# Side-chain replacements in a nanobody against a bacterial DUF3024 domain-containing protein

Target sequence: MIDNKDIISMAEVQIRSFVESKRPQDIEVRKKLDFGYSWDGQTALLFEIRPQWNNPAHILHIEFAKIKYIKSSKQWKLYWRRASGKWEAYEPIPSSDNLQELITEISHDGYGCFFG

Starting nanobody (both chains numbered sequentially): QVQLQESGGGSVQAGGSLKLSCAASGRISKRYEMGWFRQAPGQDREFVATIMPYGSTDYADSVKGRFTISRDNAKNTGYLQMNSLKPEDTAVYYCAAIKGGFPSLLEGYGYWGQGTQVTVSS

Structure prediction before any mutation:
């Protein structure tokens, strides 16, 4: 049986790989819009990176997806960000025991909840 | 480019009702929610209600049960029915099309109308 430590140790590699696939190759394009993630060992936050429009020296992280591992159920939960600032469960697939399934859903973005 | 035009603001006594409309010109990405934010003097703009093109709604706790948001996609227009109005609802109401995740500094992000005054007298 794969335990939580094994699942968690593999997770960041999958998340990093996905985010790297979204980053523009051109360094000048990255200055206008880039992508990143944070990972604390349980929760990934995926975000756009862009300069603030009226203060370009200030770099913003605009979070658009949250992926959280629930150890008790060995499930990943997927959330998207509402205009209110709330994180809302992604109703088409709100959870999965397969992180890659959720990453694929984010990439496809069939309802425009992540990239639009 | 997208322009938003609000209408329906005005003055009303407490307990009264108003209906706001917001007409959008141009195409808005489905990632953007259409809705309203409001701003009272000396305060930051605060979220009121938004609706996705597919009908999913979100409301501030302070307006739940009193306000109803709706959208006519064919006319590219949103509506906010405001019932049981209270003096604390007094504010400039801005129609907006905005996506989630932007910081508390909403200026310069998404699309915004010029605002319509709502005044609720006791």
């Amino acid at each position: 049986m794969i335990d939580n430590k094994d699942i968690i140790s593999m997770a960041e590699v999958q998340i990093r790989s996905f985010v790297e696939s979204k980053r523009p190759q051109d360094i000048e394009v990255r200055k206008k819009l880039d992508f990143g993630y944070s990972w604390d060992g349980q929760t990934a936050l995926l975000f756009e990176i862009r300069p603030q429009w009226n203060n370009p020296a200030h770099i913003l992280h605009i979070e658009f997806a949250k992926i959280k591992y629930i150890k008790s159920s060995k499930q990943w939960k997927l959330y998207w960000r509402r205009a209110s600032g709330k994180w809302e469960a992604y109703e088409p697939i709100p959870s999965s025991d397969n992180l890659q399934e959720l990453i694929t859903e984010i990439s496809h973005d069939g309802y425009g909840c992540f990239f639009g | 480019q997208v322009q938003l035009q609000e209408s329906g603001g005005g003055s009303v006594q407490a307990g009264g009702s108003l209906k706001l409309s917001c007409a959008a010109s141009g195409r808005i990405s489905k990632r953007y929610e259409m809705g309203w934010f409001r701003q009272a003097p000396g305060q930051d703009r605060e979220f009121v209600a938004t609706i996705m093109p597919y009908g999913s709604t979100d409301y501030a706790d302070s307006v739940k049960g009193r306000f109803t948001i709706s959208r006519d996609n064919a006319k590219n227009t949103g509506y906010l029915q405001m019932n049981s109005l209270k003096p604390e609802d007094t504010a400039v109401y801005y129609c907006a099309a905005i996506k989630g995740g932007f910081p508390s500094l909403l200026e310069g992000y998404g699309y915004w109308g010029q605002g319509t005054q709502v005044t609720v007298s006791s």

All structures and binding outcomes below were predicted by computer rather than measured.

## Y109F

The Y109F candidate was predicted to bind far less tightly than its parent, the starting design, and was discarded. In CDR3, Y109 had rested against target W53 and L60, but with phenylalanine the model could not place the binder reliably. Only a hydroxyl had been removed, suggesting that this group mattered, although the packing did not show why.

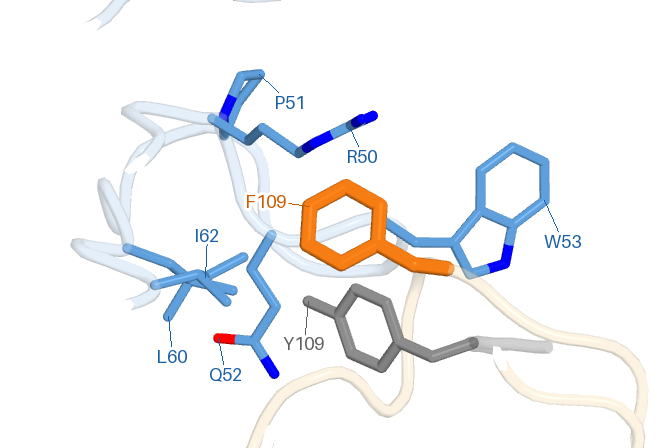
Y109F near target R50, W53 and L60, with the old side chain gray, the new one orange and target residues blue. These views use one predicted model apiece and draw its polar contacts as dashes; the text counts only contacts that most of the models share.

## Y32R + Y54F

Against the parent, Y32R + Y54F was predicted to give a much poorer binder and was dropped. Y32 in CDR1 had made no consistent contact, and Y54 in CDR2 had only grazed target Y111. These sparse contacts did not explain why the candidate lacked a dependable pose.

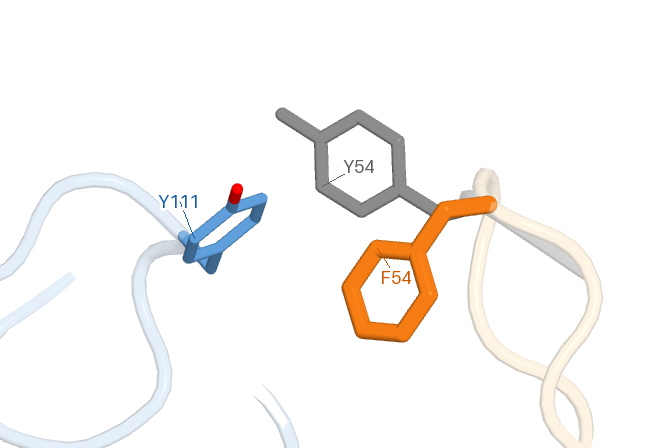
Y54F near target Y111, with the candidate laid onto the parent's pose.

## K30M

For predicted binding, K30M was strongly detrimental and was rejected. K30 in CDR1 had just brushed target G110, yet methionine left the binding mode uncertain. Removing a positive charge may have mattered, but no charged partner was evident.

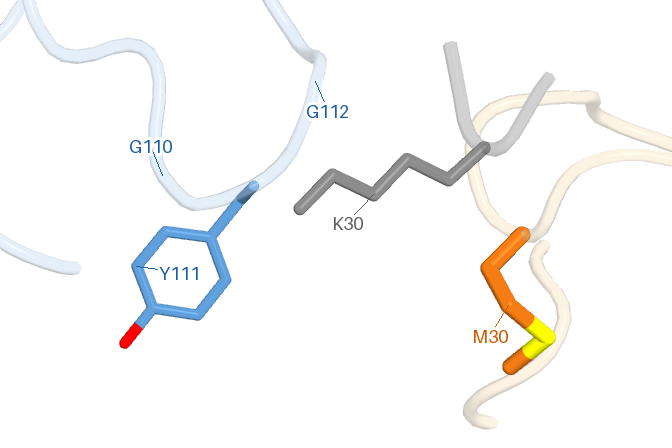
K30M near target G110, Y111 and G112.

## S56T

In the calculations, S56T appeared to compromise binding severely, so the parent stood. S56 in CDR2 had hydrogen-bonded to target R82 through both backbone and side chain. Threonine retained a hydroxyl but gave no trustworthy complex, perhaps because its extra methyl disturbed that geometry.

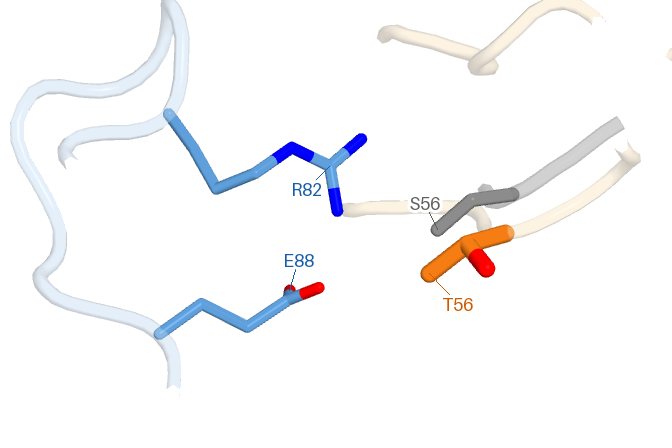
S56T near target R82 and E88.

## D58T + F102A

Introducing D58T + F102A was expected to lower binding sharply, and neither was kept. D58 in CDR2 had hydrogen-bonded to target S84 and formed a salt bridge with K86, while F102 in CDR3 had lain against target I62. No reliable pose emerged. Losing either the charge or the hydrophobic ring could have been responsible.

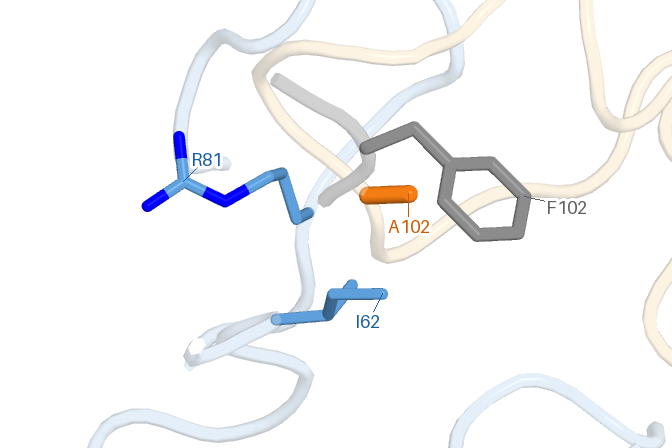
F102A near target I62 and R81.

## G108L + Y109T

The G108L + Y109T candidate was predicted to bind much more weakly than the parent and was set aside. In CDR3, G108 had skimmed target W53, and Y109 had covered W53 and L60. The candidate could not be placed with confidence. Threonine probably lacked tyrosine's reach, though leucine might also have restricted the loop.

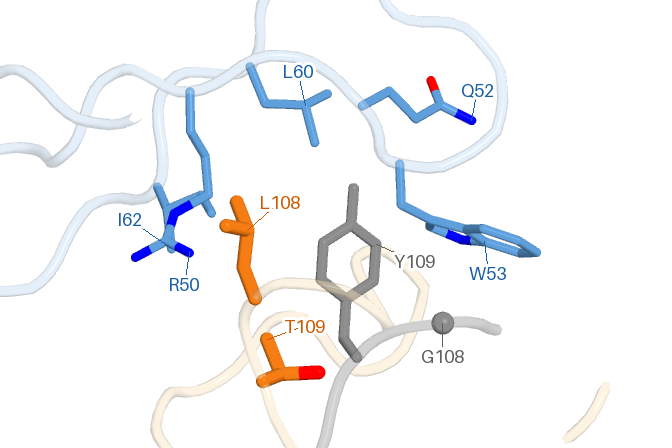
G108L + Y109T near target R50, W53 and L60, with the candidate laid onto the parent's pose.

## G100S + Y109G

Relative to the parent, G100S + Y109G yielded a far poorer predicted binder and was abandoned. G100 in CDR3 had lightly touched target R81, R82 and A83, where a serine might not have fitted. Glycine at binder position 109 removed the ring that met target W53 and L60. The pose became uncertain, as with the earlier replacements of Y109.

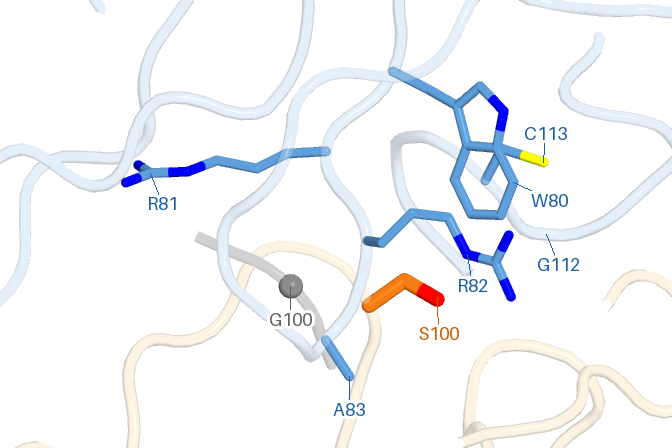
G100S near target R81, R82 and A83.

## L105F

As far as modelled binding went, L105F was beneficial, and this candidate became the parent. L105 in CDR3 had grazed target Q52, whereas phenylalanine made no persistent contact. Framework residue F47 gained packing against target A83, so the benefit may have been indirect, perhaps through the shape of the loop.

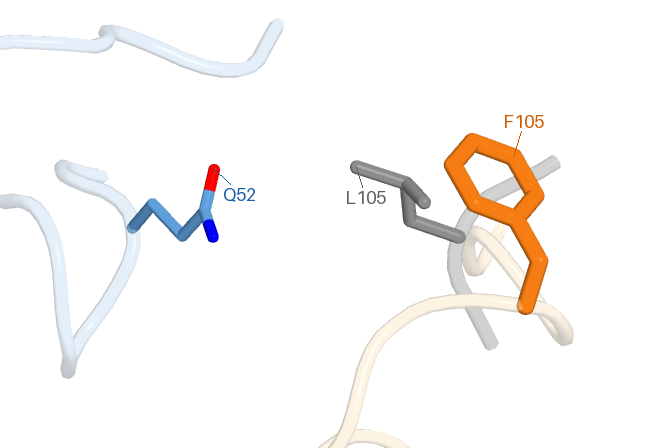
L105F near target Q52.

## G101S

According to the model, G101S greatly compromised binding and was not retained. G101 in CDR3 had brushed target I62, E63, R81 and R82; serine brushed only E63 and R81. Binder E107 lost its backbone hydrogen bond to target W53, and binder Y109 left target L60 while gaining R50. The loop may have needed glycine's small size or flexibility.

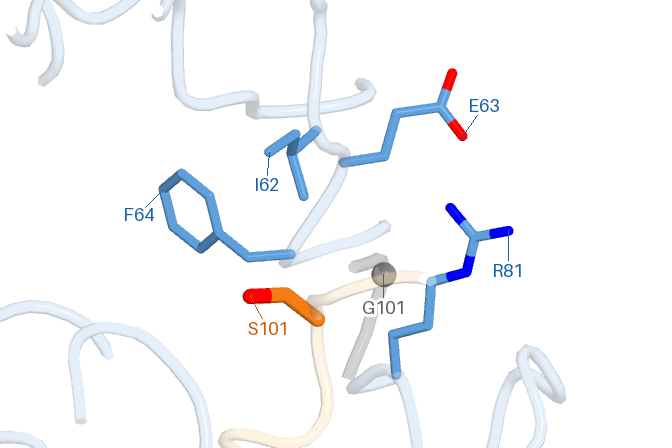
G101S near target I62, E63 and R81.

## K30T + T57Y

Introducing K30T + T57Y was predicted to lower binding, leaving the parent in place. Threonine lost the packing of K30 against target G112, while binder position 57 in CDR2 remained marginal to target R82.

The pose shifted. Binder R31 gained a salt bridge to target D109, and binder G101 formed backbone hydrogen bonds with target R81 and C113. These gains apparently did not offset the losses, which included the contacts of binder F47, E107 and Y109 with target A83, W53 and L60, respectively.

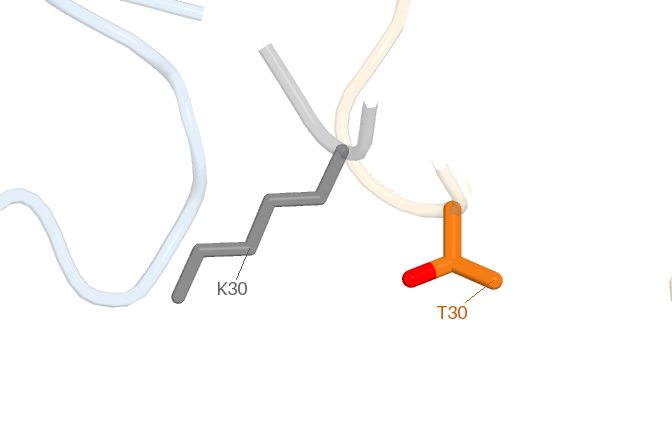
K30T, with the parent laid onto the new pose and no target residue close enough to be drawn.

## L106H

The L106H candidate was expected to bind far less tightly than the parent and was discarded. L106 in CDR3 had scarcely reached target Q52, so lost contact did not explain why the pose became unreliable. The more polar histidine may have unsettled the loop itself.

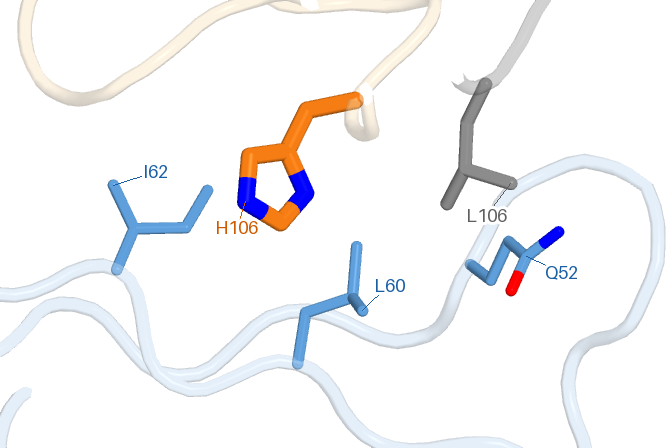
L106H near target Q52, L60 and I62, with the candidate laid onto the parent's pose.

## S29N + S56D

Compared with the parent, S29N + S56D was predicted to make a much poorer binder and was rejected. S29 in CDR1 had grazed target G116, and S56 had hydrogen-bonded to target R82. Although aspartate can pair with arginine, no credible pose resulted. As with S56T, the site may have required serine's compact geometry, but S29N could also have contributed.

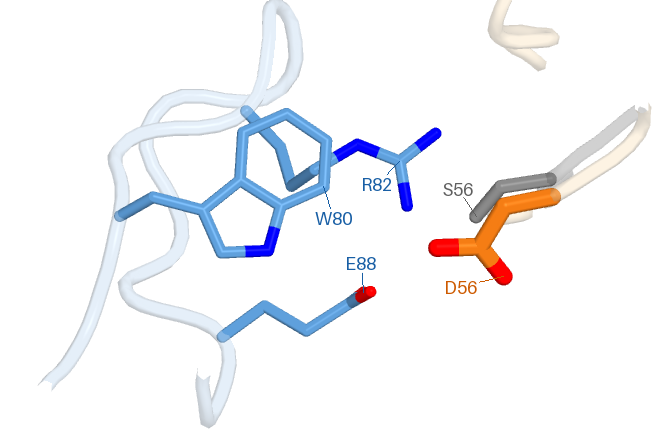
S56D near target W80, R82 and E88, with the candidate laid onto the parent's pose.

## T57Q + D58W

For computed binding, T57Q + D58W was highly detrimental and was dropped. T57 had only skirted target R82, whereas D58 had bonded to target S84 and K86. The candidate had no dependable pose. Tryptophan could not supply the salt bridge, making it the likelier cause, although it was not tested alone.

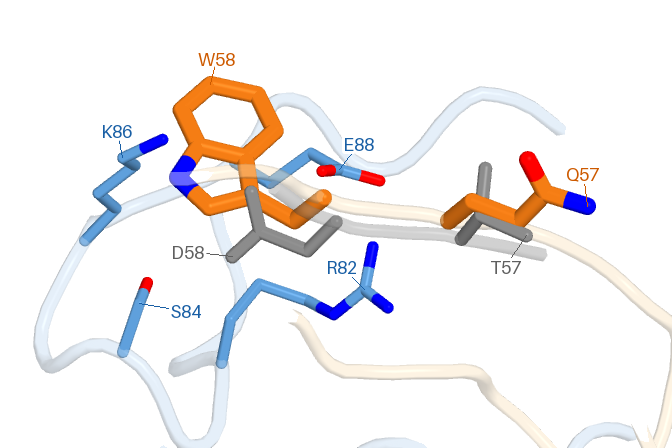
T57Q + D58W near target R82, S84 and K86, with the candidate laid onto the parent's pose.

## R31Q

In the predictions, R31Q appeared to weaken binding greatly, so arginine stayed. R31 in CDR1 had lain along target G112, F115 and G116; the shorter, neutral glutamine missed F115. Binder F47 also lost target A83, and both the E107 backbone bond and the Y109 packing at target W53 disappeared. Arginine's length or charge may have helped seat the whole binder.

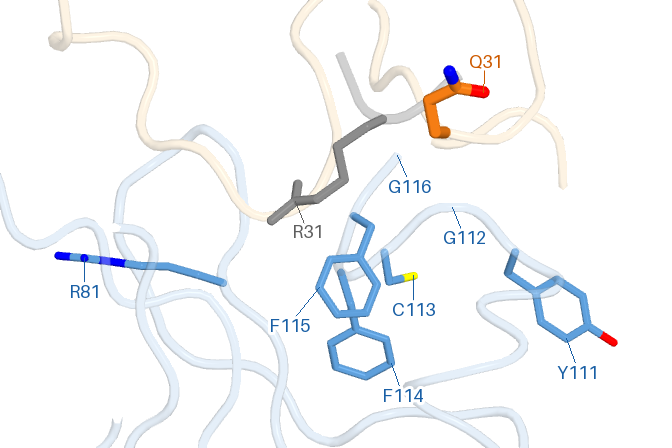
R31Q near target G112, F115 and G116.

## M52S

Introducing M52S was predicted to raise binding, and the candidate, still carrying L105F, became the parent. Serine preserved this CDR2 position's contact with target W80, but the pose shifted. Binder R31 gained packing on target Y111, plus a salt bridge and a hydrogen bond with D109. Binder K30 and F47 lost target G112 and A83, respectively. The smaller side chain plausibly let CDR2 settle more closely around target W80.

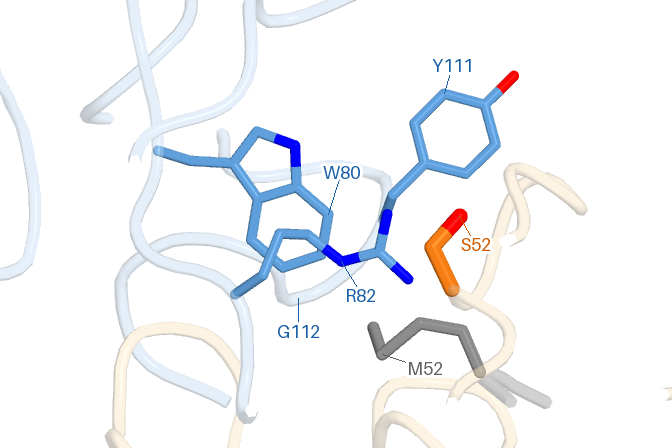
M52S near target W80, R82 and Y111.

## Y32R + Y54F

On this parent, the Y32R + Y54F candidate was predicted to bind more tightly, and both replacements were carried forward. Unlike Y32, R32 reached the target, packing against G116. Y54 had by now been nestled among target W80, Y90, E91, P92, Y111 and C113. Phenylalanine kept all that packing except Y90, while giving up hydrogen bonds to W80, E88 and the E91 backbone. Binder P53 gained target W80, and binder R31 lost target D109 and G112.

Neither replacement could be credited alone. The same pair had fared very badly in the starting design, so its value apparently depended on M52S, L105F or both.

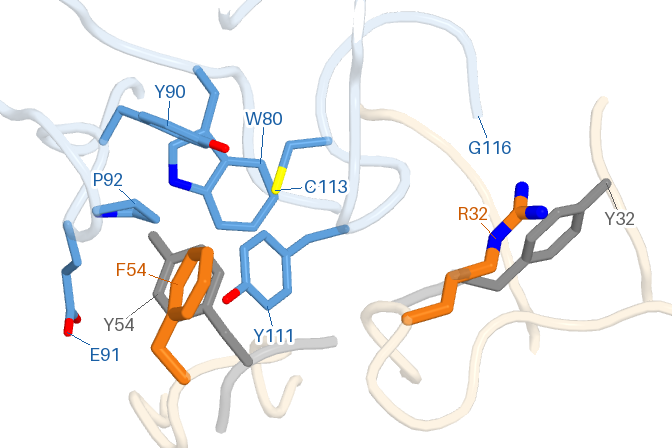
Y32R + Y54F near target W80, P92, Y111, C113 and G116.

## G101E + F105Y

Against the parent, G101E + F105Y gave a poorer predicted binder and was not kept. Glutamate lost the light contacts of G101 with target I62, R81 and G85. F105 had by this stage packed against target W53 and bonded to it through the backbone, whereas tyrosine merely brushed target L60. Binder F102 also lost target I62. Either replacement could have displaced CDR3.

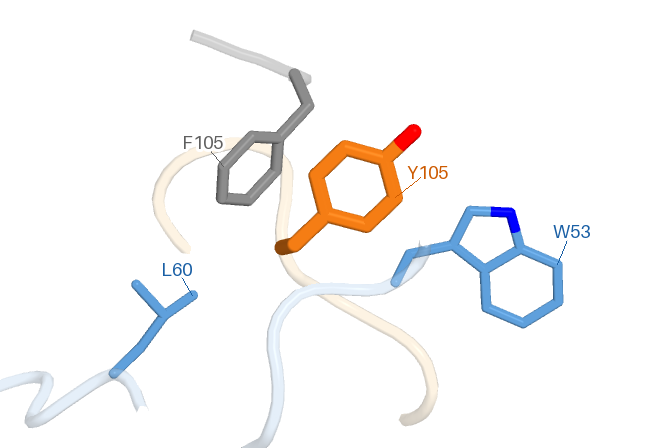
F105Y near target W53 and L60, with the parent laid onto the new pose.

## F102R

In terms of predicted binding, F102R was roughly neutral, and the parent was retained. Arginine still packed against target I62, presumably through its aliphatic stem, but brought a positive charge near target R50. Binder D58 gained packing on target S84. An aromatic ring therefore seemed dispensable at this position.

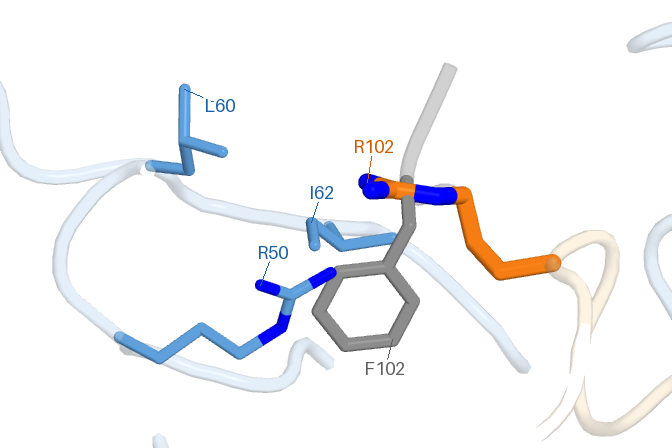
F102R near target R50 and I62, with the parent laid onto the new pose.

## F54Y + G108Y

By the model's account, F54Y + G108Y severely compromised binding and was rejected. Y54 kept the packing of F54 and restored hydrogen bonds to target W80 and E88. Y108 lay against target W53, which glycine had only grazed. However, binder R32 lost target G116, and binder F102 lost target I62. The added contacts may have come at the cost of overall fit, though the two replacements were not separated.

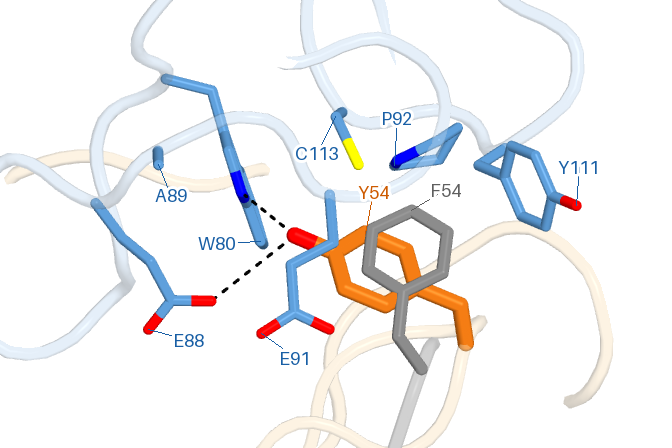
F54Y near target W80, E88, P92 and Y111.

## What the predictions favored

The best design carried Y32R + M52S + Y54F + L105F. It had a confidently modelled interface and was predicted to bind far better than the start.

Final sequence: QVQLQESGGGSVQAGGSLKLSCAASGRISKRREMGWFRQAPGQDREFVATISPFGSTDYADSVKGRFTISRDNAKNTGYLQMNSLKPEDTAVYYCAAIKGGFPSFLEGYGYWGQGTQVTVSS

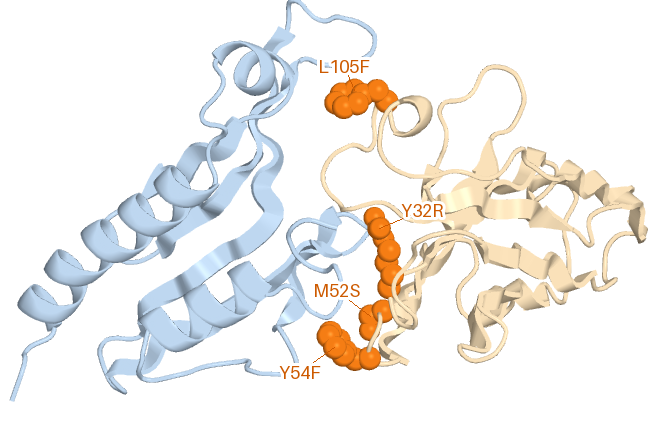
The final complex, with the target pale blue, the binder pale orange and side chains differing from the start shown as orange spheres.

Around target W80, the predictions favored a small serine at binder position 52 and an aromatic ring at 54, which also met target P92, Y111 and C113. Phenylalanine there was favored together with R32, once S52 and F105 were present. Near the target's C-terminus, arginine was preferred to glutamine at binder position 31.

The target's charged strand residues were matched by complementary partners. Binder E33 and S56 engaged target R82, binder D58 paired with target K86, and binder K99 with target E48. The first and last of these binder residues were never varied.

In CDR3, the predictions favored F105 against target W53, and Y109, which finally packed on target R50 and hydrogen-bonded to E48. Binder position 102 accepted either phenylalanine or arginine against target I62.

The changes to avoid, on these predictions, were replacing binder S56 or Y109 and introducing K30M or L106H. Removing the charge of D58 or enlarging the CDR3 glycines also accompanied weaker predicted binding, although among those changes only G101S was tested alone.